# A minibinder against UPF0235 protein J7484_14725

The binder covers a patch of UPF0235 protein J7484_14725, from Actinomycetes, where the end of a helix meets short strands and the loops at both ends of the chain shown. This surface offers hydrophobic side chains, exposed backbone and acidic residues.

Target sequence: MPRYTVHAKPGSRRPGVEAGDDGTLTVRVAARAVDGAANEAVVAAVAEHFGVARSAVSIVRGRTARRKLVDVALPD

Starting design, a helical minibinder of 84 residues: MSKRARRLIRFIKRRLKREAPRLSSKEVDKIVDKEVEKMAKMKSEEEAVKEFIEVLKKLGLSKAVLEAMRQLGRYLFRRIKASQ

Structure prediction before any mutation:
């Protein structure tokens, strides 16, 4: 199960996911960094990015930080 | 080729069939299978993924889908190489 470093950018006017050359994901979400709202939006954005169910995406570290470790259950 | 790689290939094919409806299922299968064969013969992950994406750009996919395919292509290359 691949694990991605995610740099979350809450409060963005341009939501989206960008992949860096090293495989790090920059995840822009409209949700503000308030009590898990940004985390839910990050999970949803990453799930949409890979085309998987939200249940296949989990934040395993950094839930209160902008830099997060996120597991994605891709087929393997 | 490994079971893990085959599952990921099917996953990629399904996504491309949804995102490029102008192509038939057989056309998508042929393109992906050909690119998998190329990846198996390459040594550089960076070059393999670049070549994969250059082919996919020709299919009229959105920028967002192409970015997802870049990450999926990296994962696929690694799965292919792990089985050699």
């Amino acid at each position: 199960m691949p694990r991605y470093t995610v740099h979350a950018k809450p409060g963005s006017r341009r939501p989206g996911v960008e992949a860096g050359d090293d495989g790090t994901l920059t995840v822009r979400v409209a949700a503000r960094a308030v009590d898990g709202a940004a985390n839910e939006a990050v999970v949803a954005a990453v799930a949409e990015h890979f085309g998987v169910a939200r249940s296949a995406v989990s934040i395993v570290r950094g839930r209160t930080a902008r830099r997060k470790l996120v597991d994605v259950a891709l087929p393997d | 080729m490994s079971k893990r790689a085959r599952r990921l290939i099917r996953f990629i094919k399904r996504r491309l069939k949804r995102e490029a409806p102008r192509l038939s299922s057989k056309e998508v299968d042929k393109i992906v299978d050909k690119e998998v064969e190329k990846m198996a013969k390459m040594k550089s992950e960076e070059e393999a993924v670049k070549e994969f994406i250059e082919v996919l750009k020709k299919l009229g996919l959105s920028k967002a889908v192409l970015e997802a395919m870049r990450q999926l292509g990296r994962y696929l290359f690694r799965r292919i190489k792990a089985s050699q």

All structures and outcomes here are predictions from a structural model, and none has been verified by experiment.

Binder helix 4 lies across target A19, H49, F50 and L74, while helix 1 reaches target H49, V52, P75 and D76. Each variant carries one binder mutation and is compared with the template, the best design so far. A mutation is carried forward only where stated.

## Around target F50 and the chain ends

F11L changes a helix 1 phenylalanine that rests against target V52 and P75. For this variant, the predicted affinity declines. Leucine keeps P75 but loses V52, and binder R15 loses its hydrogen bond to the target H49 backbone. The ring probably spans this patch better.

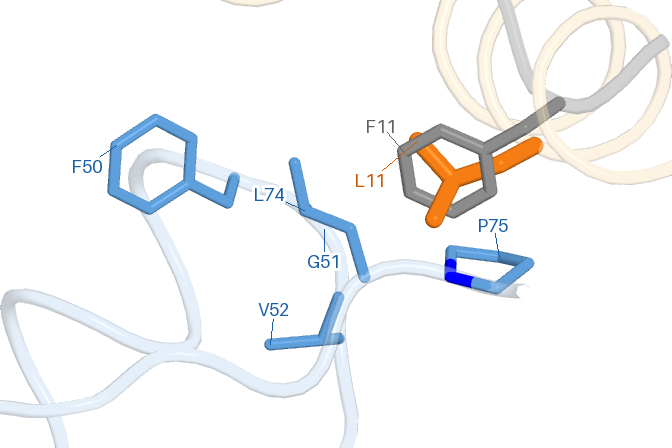
F11L near target V52 and P75, with the old side chain gray, the new one orange and target residues blue. Only one of the repeated predictions is pictured each time, with dashes for its possible hydrogen bonds; the text follows the consensus of the predictions, so the two can differ.

Q71F replaces a helix 4 glutamine that touches target A19, G23, L25 and F50 and hydrogen-bonds to the G23 backbone. Modelled binding trails that of the template. The ring meets target Y4, G23 and F50 but gives up A19, L25 and the hydrogen bond, suggesting that a bulky aromatic fits poorly.

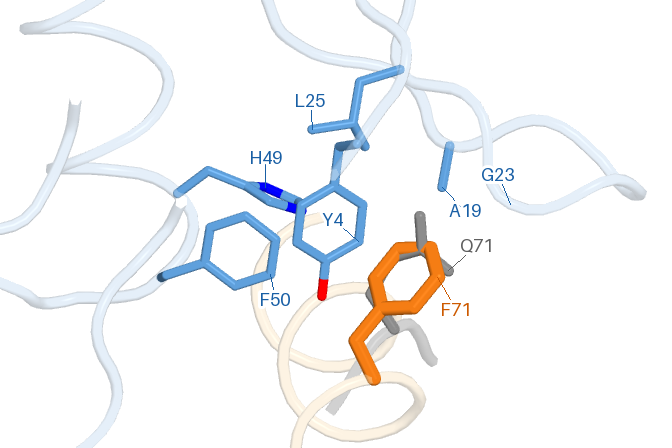
Q71F among target Y4, A19, G23 and F50.

Y75G removes a helix 4 side chain that lies against target P2 and L74 and hydrogen-bonds to D76. With it in place, the binder is predicted to underperform the template by a wide margin. No reliable bound arrangement emerges. Glycine offers no ring to bury and may also weaken the helix.

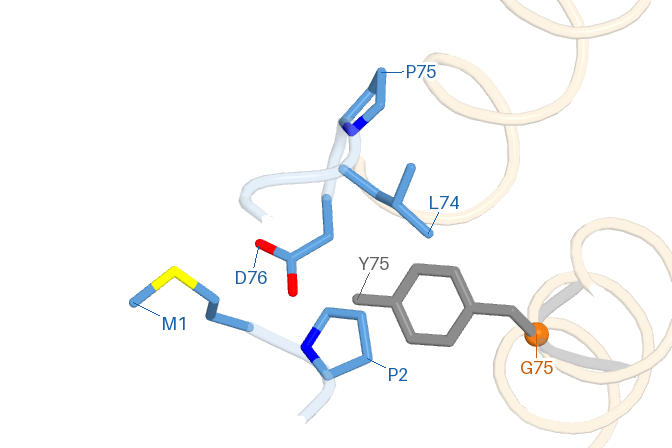
Y75G laid onto the template's pose, near target P2, L74 and D76.

Y75R puts arginine in place of the same contact with target P2, L74 and D76. Its computed affinity comes out far behind the template's. Again the model cannot place the binder with confidence, so a positive charge near D76 seems no substitute for aromatic packing.

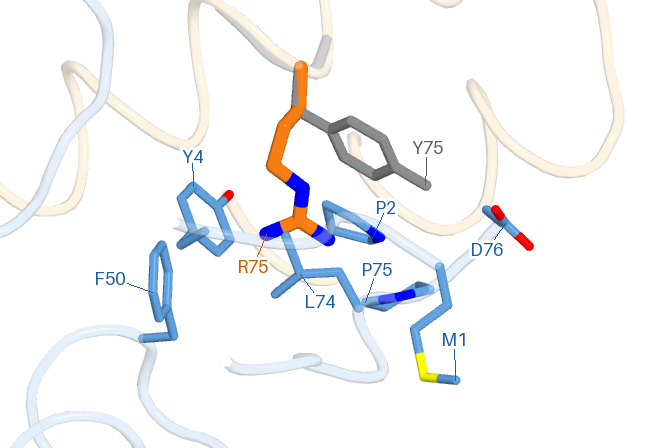
Y75R laid onto the template's pose, near target P2, L74 and D76.

F11Y adds a hydroxyl to the ring that touches target V52 and P75. Predicted affinity falls sharply. The binder's position becomes uncertain, perhaps because the hydroxyl is crowded or costly to bury on this nonpolar patch.

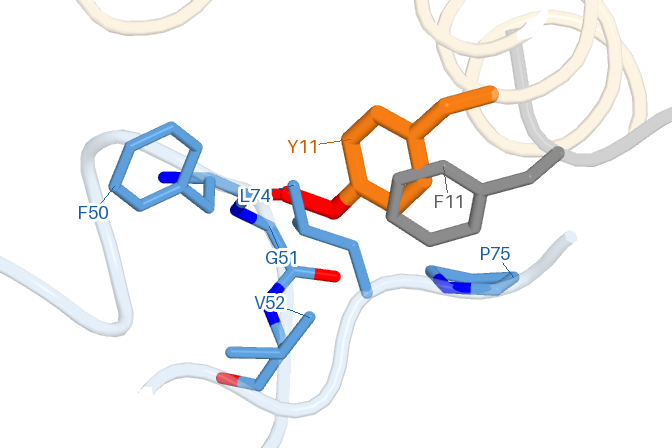
F11Y beside target G51, V52 and P75.

Y75F keeps the ring that meets target P2 and L74 but removes the hydroxyl available to D76. Expected binding falls short of the template's. The packing survives, while the hydrogen bond to D76 disappears and several other contacts shift. The ring appears to do most of the work, with the hydroxyl helping in this template.

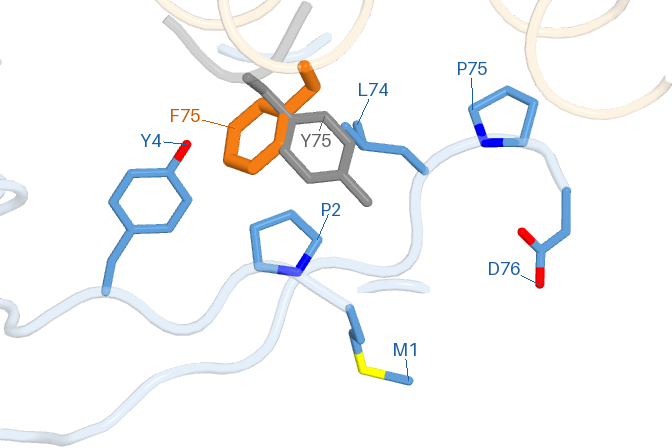
Y75F beside target P2, L74 and D76.

Q71L exchanges the glutamine against target A19, G23, L25 and F50 for a nonpolar residue of similar size. In the model, this binder matches the template, which stays unchanged. Leucine touches target Y4, A19 and F50, and that packing may offset the lost hydrogen bond to G23.

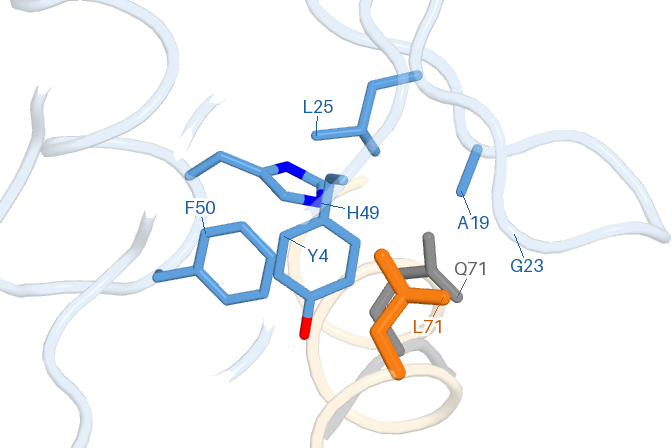
Q71L among target Y4, A19 and F50.

## The strand at target A19

E67S shortens a helix 4 glutamate that only grazes target V17, E18, A19 and H49. Its predicted affinity comes out ahead, and the variant becomes the template. Serine hydrogen-bonds to the target A19 backbone. A small hydroxyl probably suits the exposed strand, and removing a negative charge near target E18 may also help.

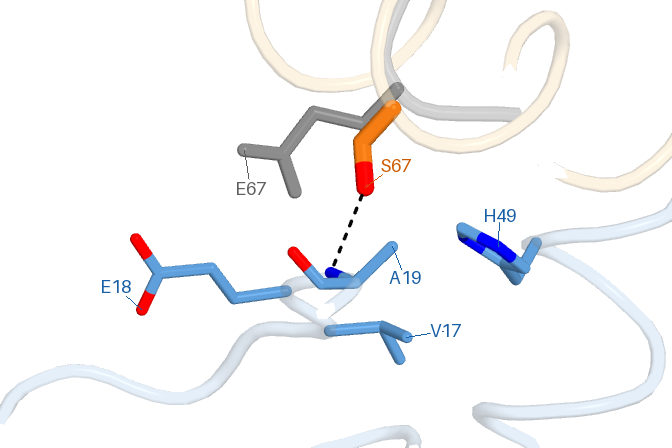
E67S beside target V17, E18, A19 and H49.

## The tail from target L74 to D76

R79G removes a helix 4 arginine that makes only marginal contact with target D76. Computed affinity drops steeply. Glycine has no lasting contact, and binder Y75 loses its hydrogen bond to D76. These changes hardly explain so large a drop, though lost charge attraction or a looser helix could contribute.

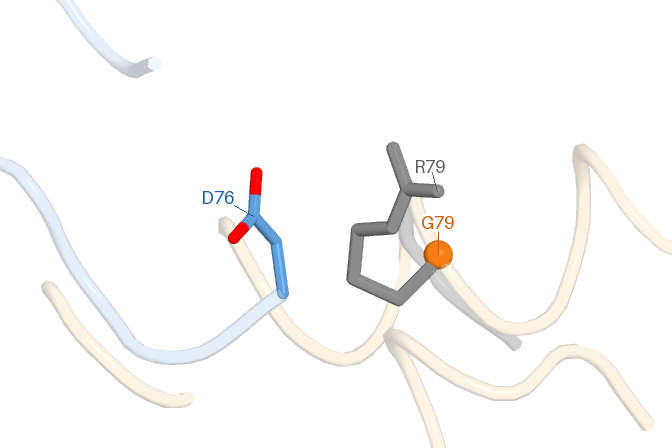
R79G near target D76.

L8F enlarges a helix 1 leucine that just brushes target P75. Predicted binding surpasses that of the template, so L8F is carried forward with E67S. The ring settles against target L74 and P75, probably filling space that leucine leaves open. Binder R4 gains a salt bridge to target D76 and binder R79 a hydrogen bond to the P75 backbone, although binder Y75 loses its bond to D76.

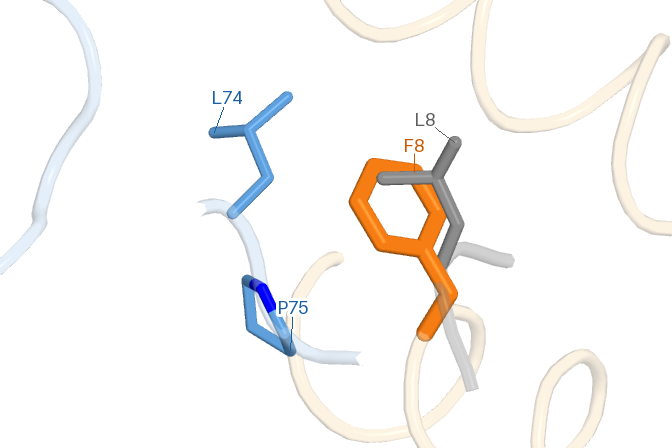
L8F beside target L74 and P75.

R7Q replaces a helix 1 arginine that lies along target D76 and hydrogen-bonds to its backbone. The resulting binder is expected to underperform the template. Glutamine scarcely reaches D76, and the salt bridge from binder R4 also goes. Arginine's length and charge likely suit this acidic tail.

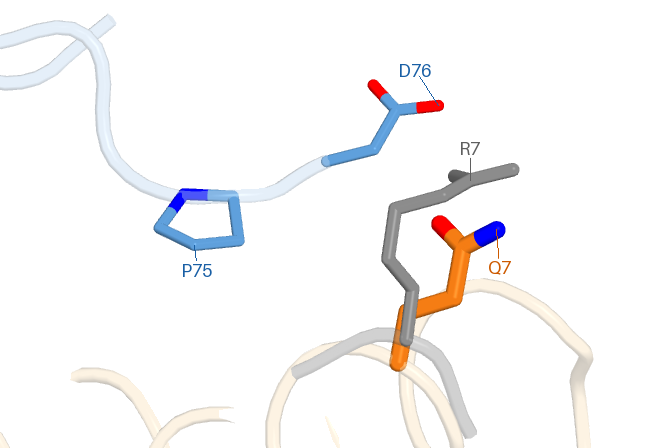
R7Q near target P75 and D76.

## Along binder helix 4

Q71L returns on the current template, where the glutamine hydrogen-bonds to target H49 and touches F50. This time its modelled affinity comes out behind. Leucine contacts target A19 and F50 but cannot make the bond to H49, which may explain why the same mutation fares differently in this background.

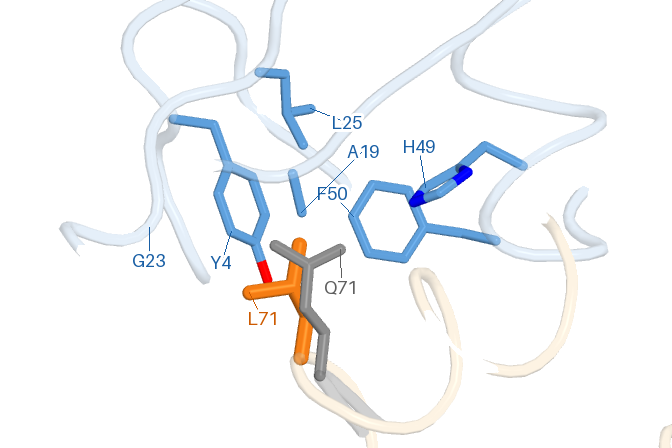
Q71L among target A19, H49 and F50.

L72K puts a charge where leucine sits against target F50 and L74. Predicted affinity declines greatly. The model finds no dependable placement, plausibly because burying lysine against these hydrophobic residues is expensive.

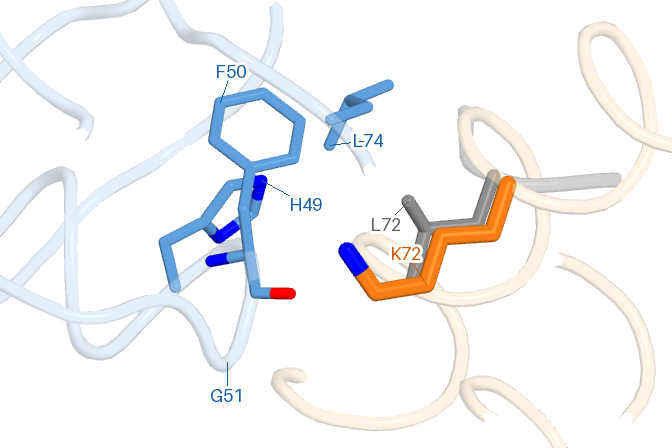
L72K laid onto the template's pose, near target F50 and L74.

R79A truncates an arginine that now touches target D76, forms a salt bridge with it and hydrogen-bonds to the P75 backbone. Computed binding lags far behind the template's. Alanine makes no persistent contact. Since alanine favors helices, the losses with both alanine and glycine point to the arginine side chain itself.

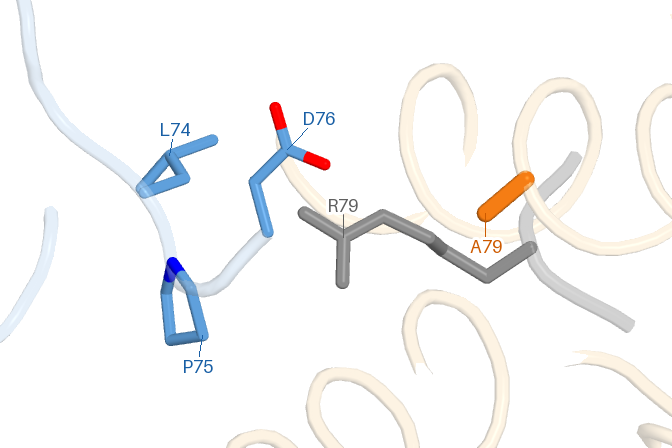
R79A near target P75 and D76.

R74Q changes an arginine that reaches target G20 and D21 in the starting design but has no stable contact in the template. With it in place, the binder is predicted to outperform the template, and R74Q joins L8F+E67S. Glutamine also has no stable contact in this comparison, so the contacts do not explain the gain.

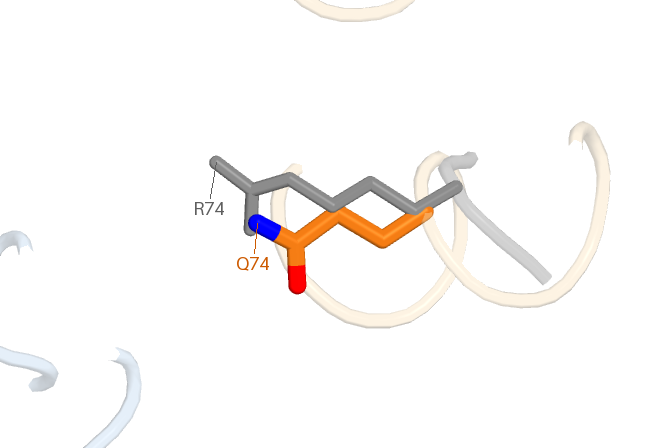
R74Q, with no target residue close enough to be drawn.

Q71S shortens the glutamine, which now touches target A19 and F50 and hydrogen-bonds to H49 and the G23 backbone. Its expected affinity comes out ahead, and the mutation is kept. Serine retains the H49 bond and nestles against H49 and F50, while binder S67 gains bonds to the target backbone at V17 and A19. A small polar residue may let the helix sit better against the strand.

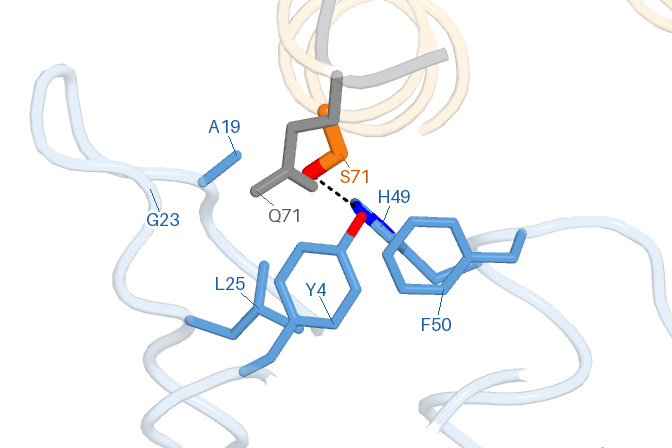
Q71S among target A19, G23, H49 and F50.

A68L enlarges an alanine that sits against target H49. For this variant, modelled affinity falls sharply. Leucine touches both H49 and F50, and some other contacts appear, but binder R7, R15 and S67 lose hydrogen bonds to the target backbone at D76, H49 and V17, respectively. The extra bulk probably shifts the binder's seating.

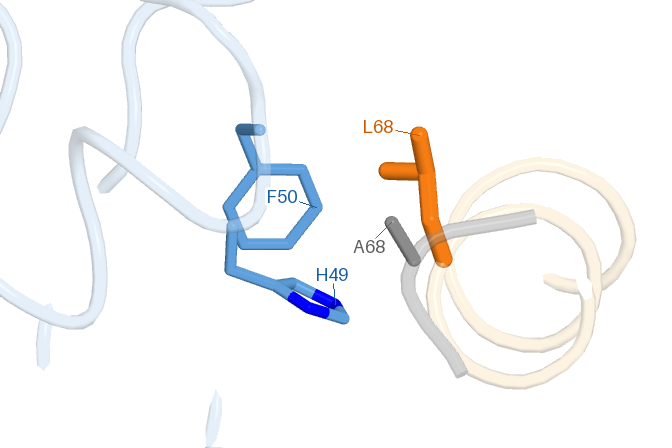
A68L beside target H49 and F50.

## The acidic edges at target D21 and D76

R70L replaces a helix 4 arginine that touches target A19, hydrogen-bonds to its backbone and forms a salt bridge with D21. Predicted binding resembles that of the template, which keeps its arginine. Leucine preserves only the A19 packing, suggesting that the polar contacts add little net benefit.

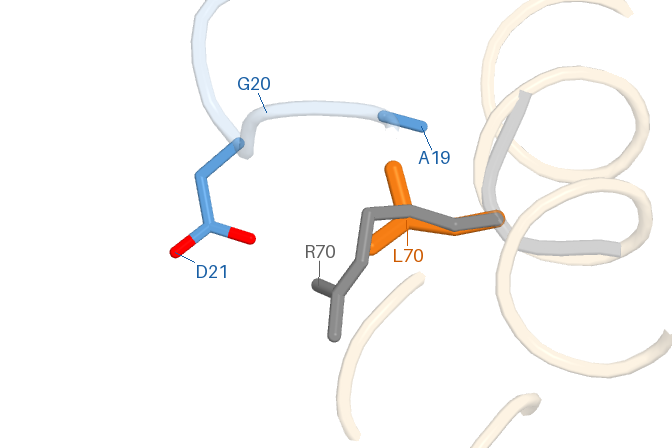
R70L beside target A19, G20 and D21.

R4Q neutralizes a helix 1 arginine that rests against target D76. In the model, this binder matches the template, and the mutation is not adopted. Glutamine still touches D76, and binder R7 gains contact with target P75. The charge at position 4 appears dispensable.

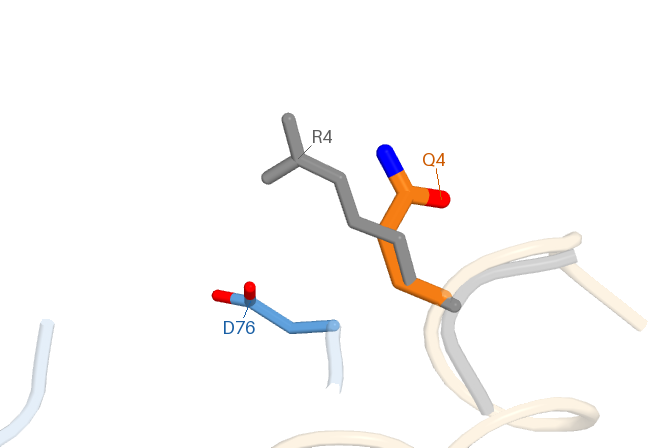
R4Q beside target D76.

## The whole interface

The best design overall is L8F+E67S+Q71S+R74Q. Its interface is modelled with confidence, and it is predicted to bind far better than the starting design.

Final sequence: MSKRARRFIRFIKRRLKREAPRLSSKEVDKIVDKEVEKMAKMKSEEEAVKEFIEVLKKLGLSKAVLSAMRSLGQYLFRRIKASQ

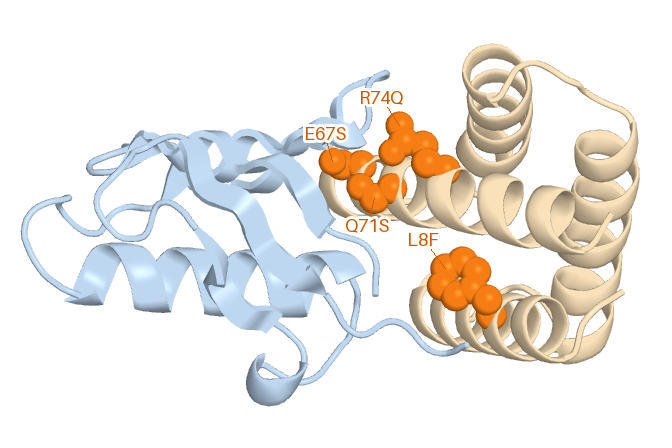
The final complex, with the target pale blue, the binder pale orange and the side chains that differ from the start as orange spheres.

## What this target wants from a binder

The predictions favor hydrophobic cover over target P2, F50, V52, L74 and P75, supplied by binder F8, F11, L72 and Y75. Near target D76, they favor arginines at binder positions 7 and 79. Where helix 4 passes target A19 and H49, small residues do best: serines at 67 and 71 for hydrogen bonding, and alanine at 68. Glutamine is preferred to arginine at 74, for unclear reasons, while position 4 tolerates glutamine and position 70 tolerates leucine.

The predictions argue against bulk at binder position 68, a large ring at 71, positive charge at 72, loss of the ring at 75, and either leucine or tyrosine at 11. They also favor caution before trimming a residue that looks idle, as R79 shows: removing it is costly even when it hardly meets the target.